The target was DNA primase from Nitrosopumilales, an order of archaea, and the sequence used may be a single domain of it. Primases make the short primers from which DNA synthesis starts.

Target sequence: MEELTPQRVADILKDATKDIKQQTTEPKKVSEVDKQLADATSKVYNDLNETLEAVGLDSNNEQLFKVPISELVDKLSTQTGIKYLILDGIITQRLLDGANQSGIEYIVGHRIANVSNSDGVILKTFTELGIT

The binder was a nanobody, a single antibody domain that reaches its target mainly through three loops, CDR1, CDR2 and CDR3. Residues are numbered sequentially along each chain.

Starting binder sequence: QVQLVESGGGLVQAGGSLRLSCAASGSISSIYSTGWYRQAPGKERELVAAIRSGGPSTYYADSVKGRFTISRDNAKNTVYLQMNSLKPEDTAVYYCAALTEYGLYDYWGQGTQVTVSS

A model of the two together, with the target as the first chain:
Amino acid sequence: MEELTPQRVADILKDATKDIKQQTTEPKKVSEVDKQLADATSKVYNDLNETLEAVGLDSNNEQLFKVPISELVDKLSTQTGIKYLILDGIITQRLLDGANQSGIEYIVGHRIANVSNSDGVILKTFTELGIT
Amino acid sequence: QVQLVESGGGLVQAGGSLRLSCAASGSISSIYSTGWYRQAPGKERELVAAIRSGGPSTYYADSVKGRFTISRDNAKNTVYLQMNSLKPEDTAVYYCAALTEYGLYDYWGQGTQVTVSS
Repeated sequence: MEELTPQRVADILKDATKDIKQQTTEPKKVSEVDKQLADATSKVYNDLNETLEAVGLDSNNEQLFKVPISELVDKLSTQTGIKYLILDGIITQRLLDGANQSGIEYIVGHRIANVSNSDGVILKTFTELGIT
Repeated sequence: QVQLVESGGGLVQAGGSLRLSCAASGSISSIYSTGWYRQAPGKERELVAAIRSGGPSTYYADSVKGRFTISRDNAKNTVYLQMNSLKPEDTAVYYCAALTEYGLYDYWGQGTQVTVSS
């Protein structure tokens, strides 16, 4: 303990700062995402559930469209500004491929079926969000 | 892998009723929902009604709400469209289509003609 130089102290502080940054990133981001998604989903769920329809919301949680789920992939080919996609249906790889091209960040549905690559899109079920 | 056969079309006077049937066979466990589309001459095909295979969820186009009812008989693997208070504007070829878990309306029937006379 005889060789505590200013340089040595700076090195110790760098290592401590590195550990703190690592620890604080994951839990806040996941909790904030789930809260945002639950808020947006709860706004439309009662009017959407059991309708076989999908709703697209913008970054202000305003409805951009409401279409039958059978027309959803075609709708995504022409719609811009979608942040949230909420559907009374199943989240499939074909839907995700269309969503990636549209820049959608979040998709909520009843179930996720055989998705191999979400490509940065956050997928949740109504059950995972506590919405039933 | 899924075959759909429509029946029940025909000629009916305005105000009358018809019931369409869509019988499914093959890999029917993959069907998420079954829908009825219609196409009149010179018009685009439009979704009229749809029903989920495993639950109560239904969809109706605004033009048919209150007049048409979609239902299913799981024992017969058949979806029905009960069409009441028919109008000449309902004249079209009606198609059954199945939406599967891995695609969107991958299977179509051959269609059945509905003609509503004034």

The site on the target was built mostly from loops. One stretch ran from Glu50 to Glu53, with Leu52 as its greasy point. Another held Pro68, Ile69 and Ser70, and a third held Asp88, Gly89 and Ile90. Arg94, on a helix, and Arg111, in a loop, added positive charge. In the starting model, the binder's CDR2 lay along the target's Glu50 stretch, Tyr32 of CDR1 sat against Ile69, Gly89 and Ile90, and CDR3 reached toward the two arginines. The structures and the effects described here were all computed by a prediction model, not measured, and real binding may differ.

Affinity for the target after the paired edits p.Pro56Tyr and p.Glu101Gln was predicted to be strongly reduced, so the parent was kept. In the parent, the binder's Pro56, in CDR2, rested on the target's Glu50, while Glu101, in CDR3, touched Ile90 and formed a salt bridge with Arg111. The model found no reliable placement for the mutant. Glutamine has no charge to offer Arg111, which may have contributed, but the two edits were not separated.

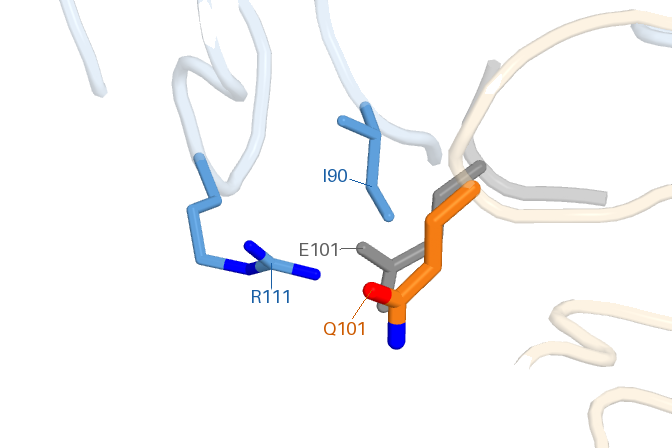
The edit p.Glu101Gln is laid onto the parent's pose beside the target's Ile90 and Arg111, with the old side chain in gray, the new one in orange and the target's residues in blue. Dashes in these pictures mark polar contacts in a single prediction; the text counts only contacts that most of the models share.

The mutant p.Ile51Asp was annotated, as a prediction, as strongly affinity-lowering, and the parent stayed in place. Ile51 of the binder sits in CDR2 and made only slight contact with the target's Leu52. With aspartate there, the model no longer settled on a dependable way of binding. A likely reason is that a charged side chain replaced a greasy one next to a greasy leucine.

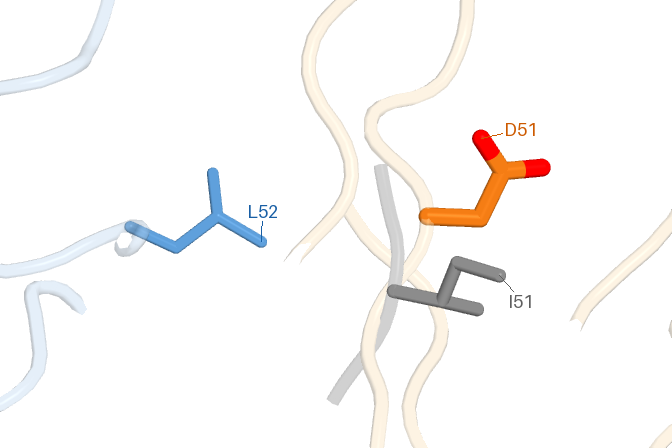
The edit p.Ile51Asp is shown close up with the target's Leu52.

Carrying p.Tyr59Val and p.Asp106Ser, the binder was predicted to be badly impaired in binding relative to the parent, which was not replaced. Tyr59, in CDR2, had lain against the target's Glu53 and Pro68. Asp106, in CDR3, had only brushed Arg94. No trustworthy arrangement emerged for the mutant. Valine is smaller than tyrosine and lacks its ring, so lost contact at position 59 is a plausible cause, though the pair leaves the blame unassigned.

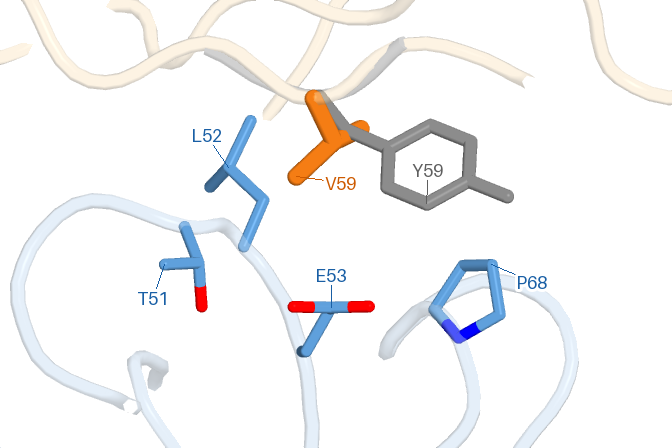
The edit p.Tyr59Val is placed on the parent's pose near the target's Thr51, Leu52, Glu53 and Pro68.

Affinity for the target after p.Ser57Asn was predicted to be strongly reduced, and the parent carried on unchanged. Ser57 is a small CDR2 residue that rested on the target's Glu50 and Leu52. The model could not place the asparagine mutant with confidence, so its new contacts are unknown. Asparagine is polar, as serine is, but larger, and the extra bulk may have been hard to fit.

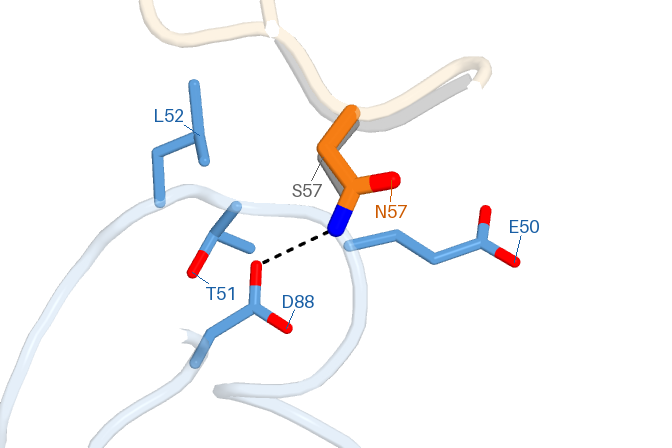
The edit p.Ser57Asn is shown with the target's Glu50, Thr51, Leu52 and Asp88.

The mutant p.Ser33Trp was annotated, again as a prediction, as strongly affinity-lowering, and the parent was retained. Ser33 lies in CDR1 and made a marginal contact with the target's Leu52. Tryptophan is the largest side chain and serine one of the smallest. A greasy ring might seem welcome beside a leucine, yet the model lost its clear view of the complex, perhaps because so much bulk did not fit.

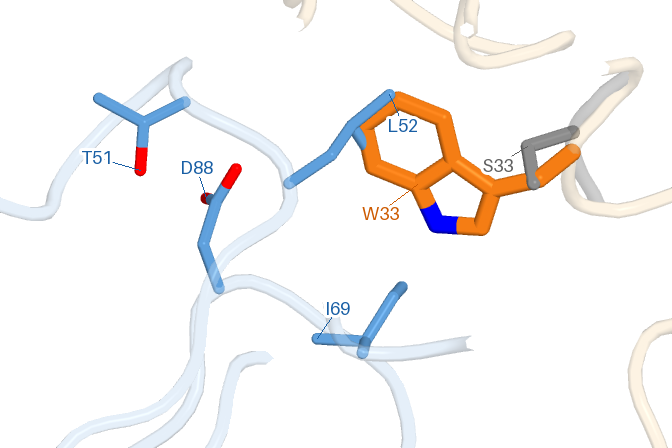
The edit p.Ser33Trp is laid onto the parent's pose near the target's Thr51, Leu52, Ile69 and Asp88.

Carrying p.Tyr105Leu and p.Asp106Glu, the binder was predicted to be improved in binding relative to the parent, and this mutant became the new parent. Both positions are in CDR3. Tyr105 had rested on the target's Ser70, and leucine kept only a light touch there. Asp106 had grazed Arg94, and glutamate held no steady contact. Elsewhere, the backbone of the binder's Gly103 gained a hydrogen bond to Arg94, while Arg52 lost its contact with the target's Leu52 and Glu101 lost its contact with Ile90. The new hydrogen bond may have helped, but the contacts as a whole do not clearly explain the gain, and neither edit can be credited alone.

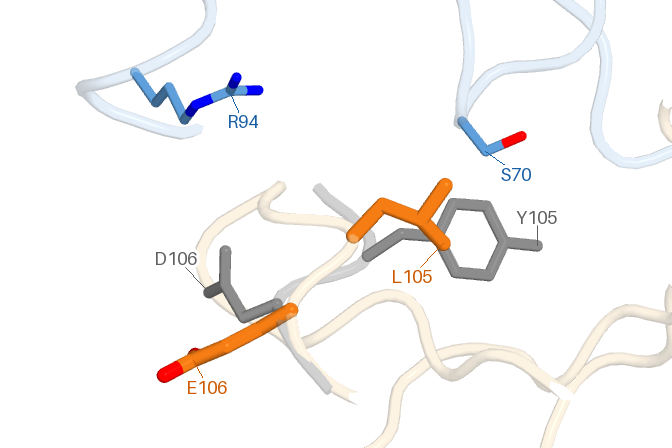
The edits p.Tyr105Leu and p.Asp106Glu are shown with the target's Ser70 and Arg94.

Affinity for the target after p.Tyr32Asp was predicted to be strongly reduced, leaving the parent as it was. Tyr32, in CDR1, lay against the target's Ile69, Gly89 and Ile90. The aspartate mutant gave no binding arrangement that could be relied on. Trading a broad aromatic ring for a small charged group probably cost the contact with the two isoleucines.

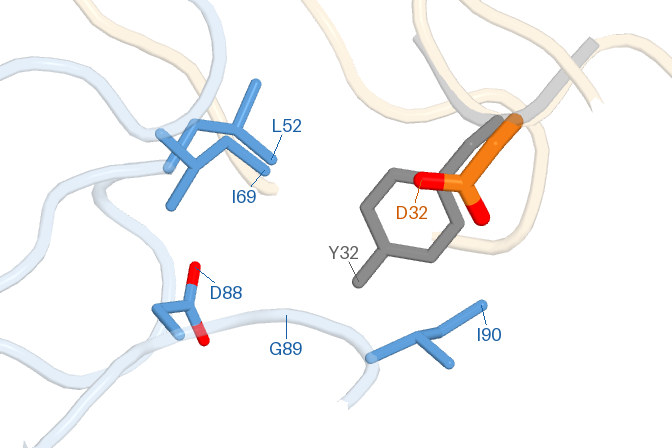
The edit p.Tyr32Asp is placed on the parent's pose beside the target's Leu52, Ile69, Asp88, Gly89 and Ile90.

The mutant p.Tyr59Gln was annotated, by prediction, as strongly affinity-lowering, so the parent did not change. This edit tested CDR2 position 59 alone. The parent's tyrosine still lay against the target's Glu53 and Pro68, and with glutamine the model had no firm placement. Glutamine is polar and has no ring, which suggests that the aromatic surface mattered here.

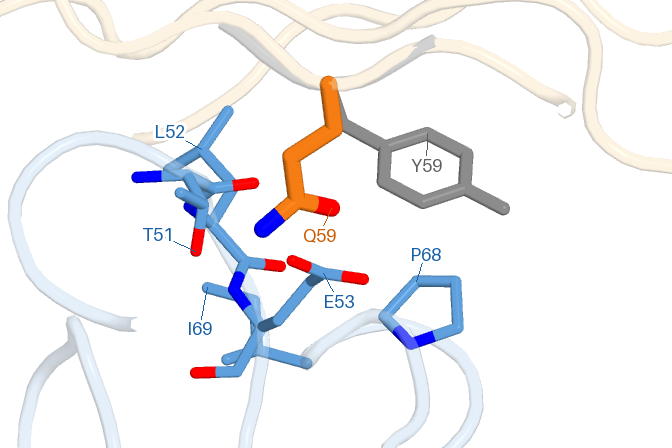
The edit p.Tyr59Gln is laid onto the parent's pose near the target's Thr51, Leu52, Glu53, Pro68 and Ile69.

Carrying p.Ile51Phe, the binder was predicted to be badly impaired in binding relative to the parent, which was kept. Phenylalanine is greasy, like the isoleucine it replaced in CDR2, so this edit kept the character of the side chain next to the target's Leu52 but enlarged it. The model again failed to commit to a pose. With greasiness preserved, size is the likelier problem.

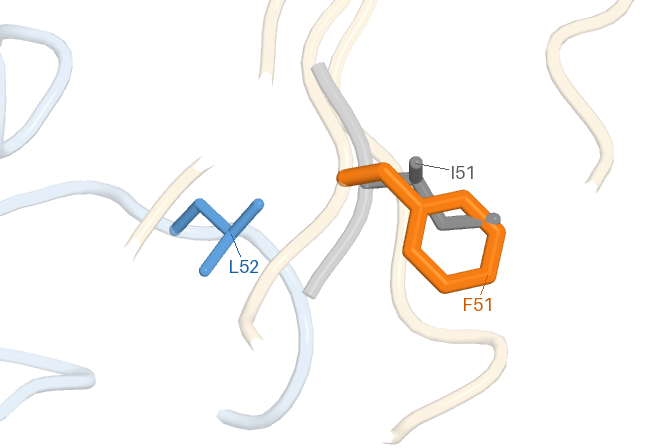
The edit p.Ile51Phe is placed on the parent's pose with the target's Leu52.

Affinity for the target after p.Glu101Lys was predicted to be strongly reduced, and the parent remained. Glu101, in CDR3, held a salt bridge with the target's Arg111. Lysine reversed the charge, setting positive toward positive, and no credible complex was modelled. Repulsion in place of attraction is the simplest reading.

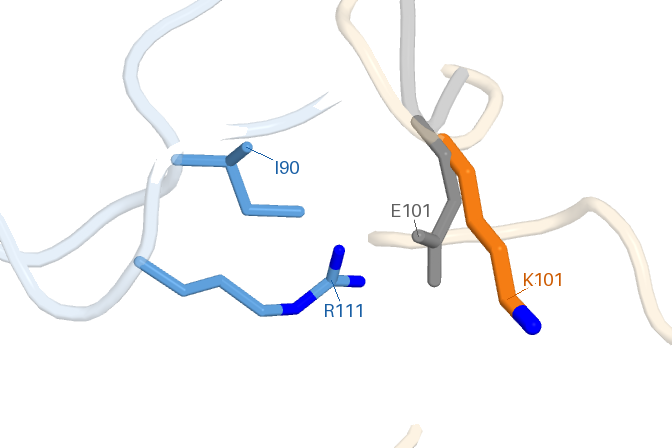
The edit p.Glu101Lys is laid onto the parent's pose beside the target's Ile90 and Arg111.

The mutant p.Leu104Phe was annotated, as a prediction, as affinity-enhancing, and it was carried forward as the new parent. Position 104 is in CDR3, where leucine had rested on the target's Arg94. Phenylalanine rested on the same arginine, so the list of contacts did not change. An aromatic ring can interact favorably with a positively charged group, which may account for the gain.

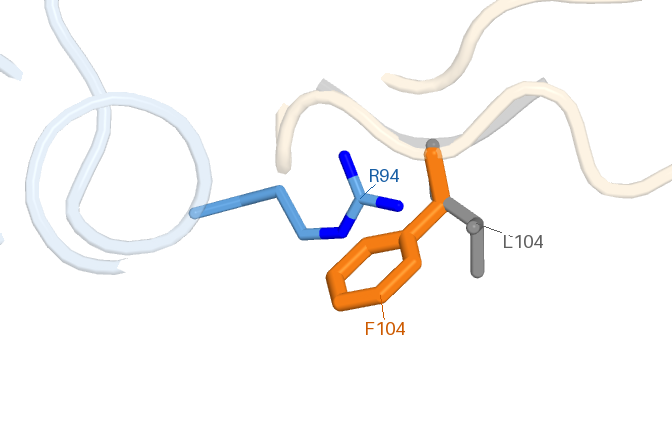
The edit p.Leu104Phe is shown with the target's Arg94.

Carrying p.Ser57Ile and p.Leu105Glu, the binder was predicted to be badly impaired in binding relative to the parent, which held its place. In this parent, Ser57 of CDR2 touched the target's Glu50 and Leu52 and also formed a hydrogen bond to Asp88. Leu105 of CDR3 lay against Ser70. No well-supported pose was found for the mutant. Isoleucine cannot make the side-chain hydrogen bond that serine can, which may have hurt, but the share of each edit was not resolved.

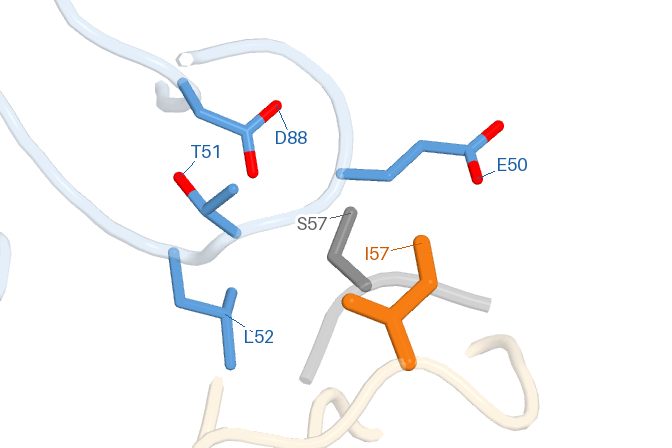
The edit p.Ser57Ile is shown with the target's Glu50, Thr51, Leu52 and Asp88.

Affinity for the target after p.Glu101Asp and p.Phe104Tyr was predicted to be about unchanged, and the parent was not replaced. Both edits are in CDR3. Aspartate lay against the target's Ile90 and no longer showed the salt bridge to Arg111, while tyrosine stayed on Arg94 as phenylalanine had. Both replacements were conservative, one keeping the negative charge and the other the aromatic ring, which may be why so little changed. Opposing effects of the two cannot be excluded.

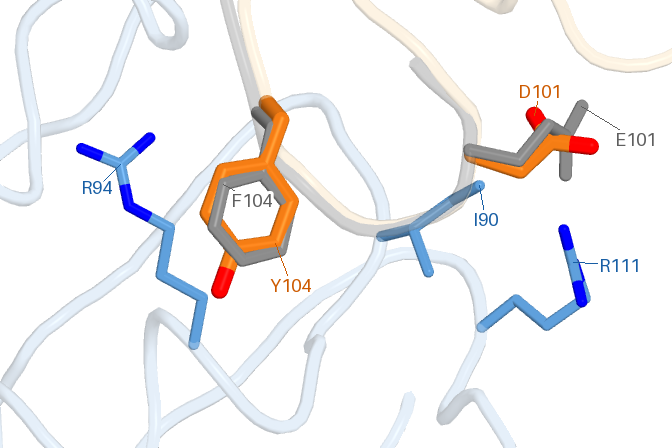
The edits p.Glu101Asp and p.Phe104Tyr are shown with the target's Ile90, Arg94 and Arg111.

The mutant p.Tyr102Gln was annotated, by prediction, as affinity-enhancing, and it became the parent for what followed. Tyr102, in CDR3, had made faint contacts with the target's Thr92, Arg94 and Asn114. Glutamine kept those to Thr92 and Arg94 and lost the one to Asn114. These contacts do not explain the gain. A smaller polar side chain may simply have suited this largely polar patch better.

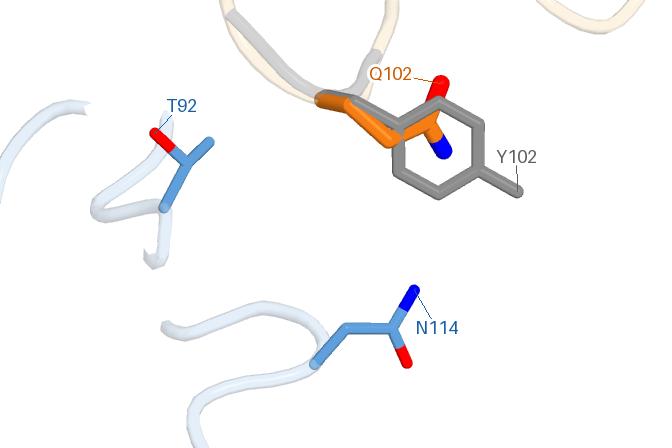
The edit p.Tyr102Gln is shown with the target's Thr92 and Asn114.

Carrying p.Tyr32Gly and p.Ser57Leu, the binder was predicted to be badly impaired in binding relative to the parent, which stayed. Tyr32 had covered the target's Ile69, Gly89 and Ile90, and Ser57 had touched Glu50 and Leu52 while hydrogen bonding to Asp88. The model gave no secure placement. Glycine has no side chain with which to replace the tyrosine's contacts, a probable loss, though the leucine was changed in at the same time and may share the blame.

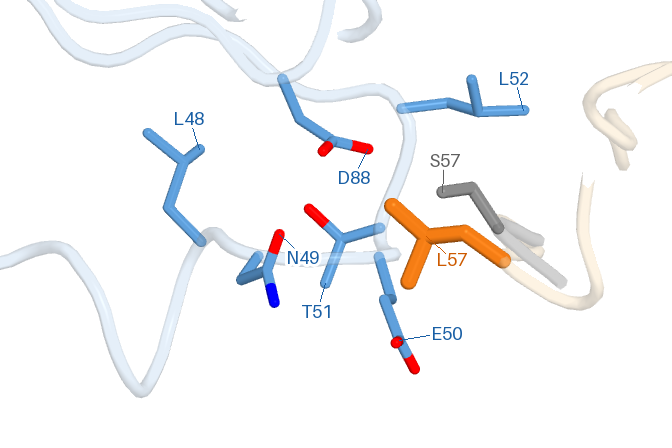
The edit p.Ser57Leu is laid onto the parent's pose near the target's Leu48, Asn49, Glu50, Thr51, Leu52 and Asp88.

Affinity for the target after p.Tyr59Arg was predicted to be strongly reduced, so the parent was left alone. Arginine is long and positively charged, and the target's Glu53 is negative, so an attraction was conceivable at this CDR2 position. Even so, the model produced no convincing pose. Any such attraction evidently did not make up for the loss of tyrosine's ring against Glu53 and Pro68.

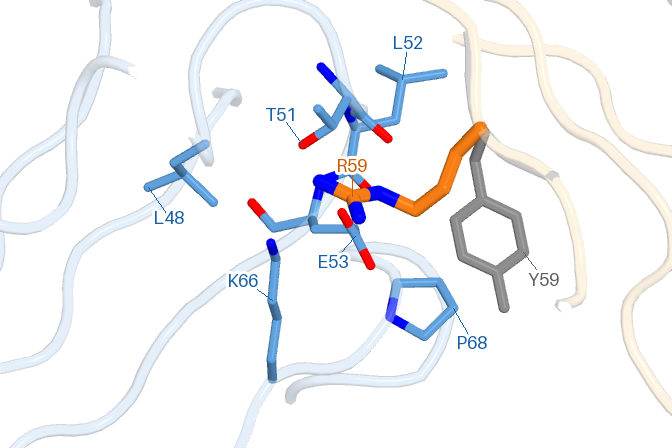
The edit p.Tyr59Arg is placed on the parent's pose near the target's Leu48, Thr51, Leu52, Glu53, Lys66 and Pro68.

The mutant p.Ser57Ile, now on its own, was annotated, as a prediction, as affinity-lowering, and the parent was kept. The drop was plain but less severe than for the earlier pair containing this edit. Here the pose could be read. Isoleucine still touched the target's Glu50 and Leu52, but the hydrogen bond to Asp88 was gone. Nearby, the binder's Tyr59 gained contact with Leu52, while Pro56 lost its contact with Glu50 and Thr58 lost its backbone hydrogen bond to Glu50. The lost hydrogen bonds probably outweighed the added greasy contact.

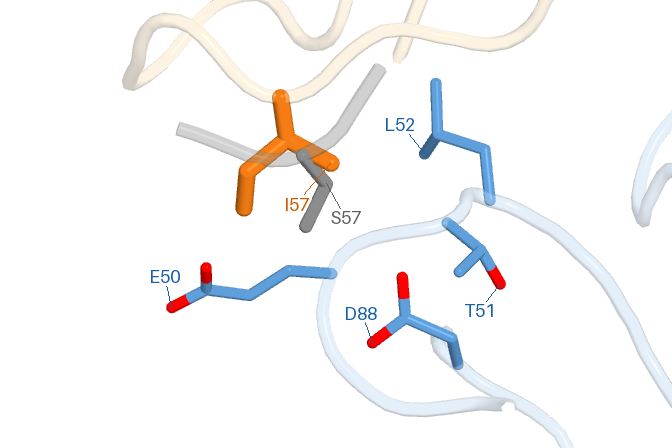
The edit p.Ser57Ile is shown with the target's Glu50, Thr51, Leu52 and Asp88.

Carrying p.Glu101Gly and p.Gln102Tyr, the binder was predicted to be badly impaired in binding relative to the parent, which stood. Glycine removed the side chain that had formed the salt bridge with the target's Arg111. Tyrosine returned to position 102, where glutamine had lightly touched Thr92 and Arg94. No dependable pose resulted. Loss of the negative charge is a likely contributor, but the edits came together.

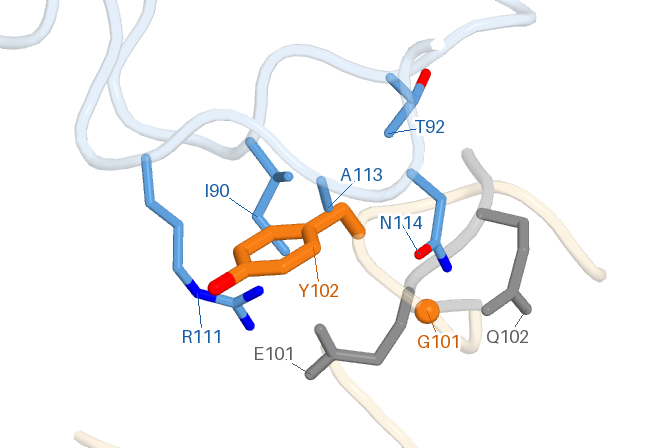
The edits p.Glu101Gly and p.Gln102Tyr are laid onto the parent's pose with the target's Ile90, Thr92, Arg111, Ala113 and Asn114.

The best design overall was therefore the parent that carried p.Tyr102Gln, p.Leu104Phe, p.Tyr105Leu and p.Asp106Glu, all in CDR3. Its binding was predicted to be far better than that of the starting binder, and its modelled interface was confident.

Final binder sequence: QVQLVESGGGLVQAGGSLRLSCAASGSISSIYSTGWYRQAPGKERELVAAIRSGGPSTYYADSVKGRFTISRDNAKNTVYLQMNSLKPEDTAVYYCAALTEQGFLEYWGQGTQVTVSS

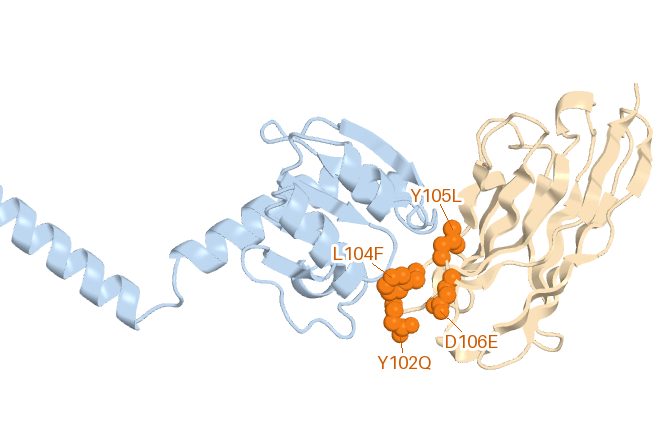
The whole final complex is shown with the target in pale blue, the binder in pale orange and the side chains that differ from the start as orange spheres.

For this target, the predictions favored leaving CDR1 and CDR2 largely alone and tuning CDR3. Tyrosine was favored at position 32, against the target's Ile69, Gly89 and Ile90, and at position 59, against Glu53 and Pro68. Polar or charged replacements tested alone at these positions fared much worse. Position 51, beside Leu52, favored a greasy side chain no larger than isoleucine, since both a charge and a bigger ring were predicted to be harmful. Position 57 favored small, polar serine, which could touch Glu50 and Leu52 and hydrogen bond to Asp88. Position 33 did not welcome tryptophan.

In CDR3, position 101 favored a negative charge facing Arg111. Lysine alone was strongly disfavored, and the neutral replacements failed too, though only alongside other edits. Aspartate was tolerated in a pair. Position 104 favored an aromatic ring on Arg94, with phenylalanine better than leucine and tyrosine apparently acceptable. Glutamine was preferred to tyrosine at position 102, for reasons the contacts leave open. Leucine at 105 and glutamate at 106 helped as a pair, so their separate value is unknown. The main things to avoid were bulk in the tight CDR2 positions, loss of the two tyrosine rings, and positive charge facing Arg111.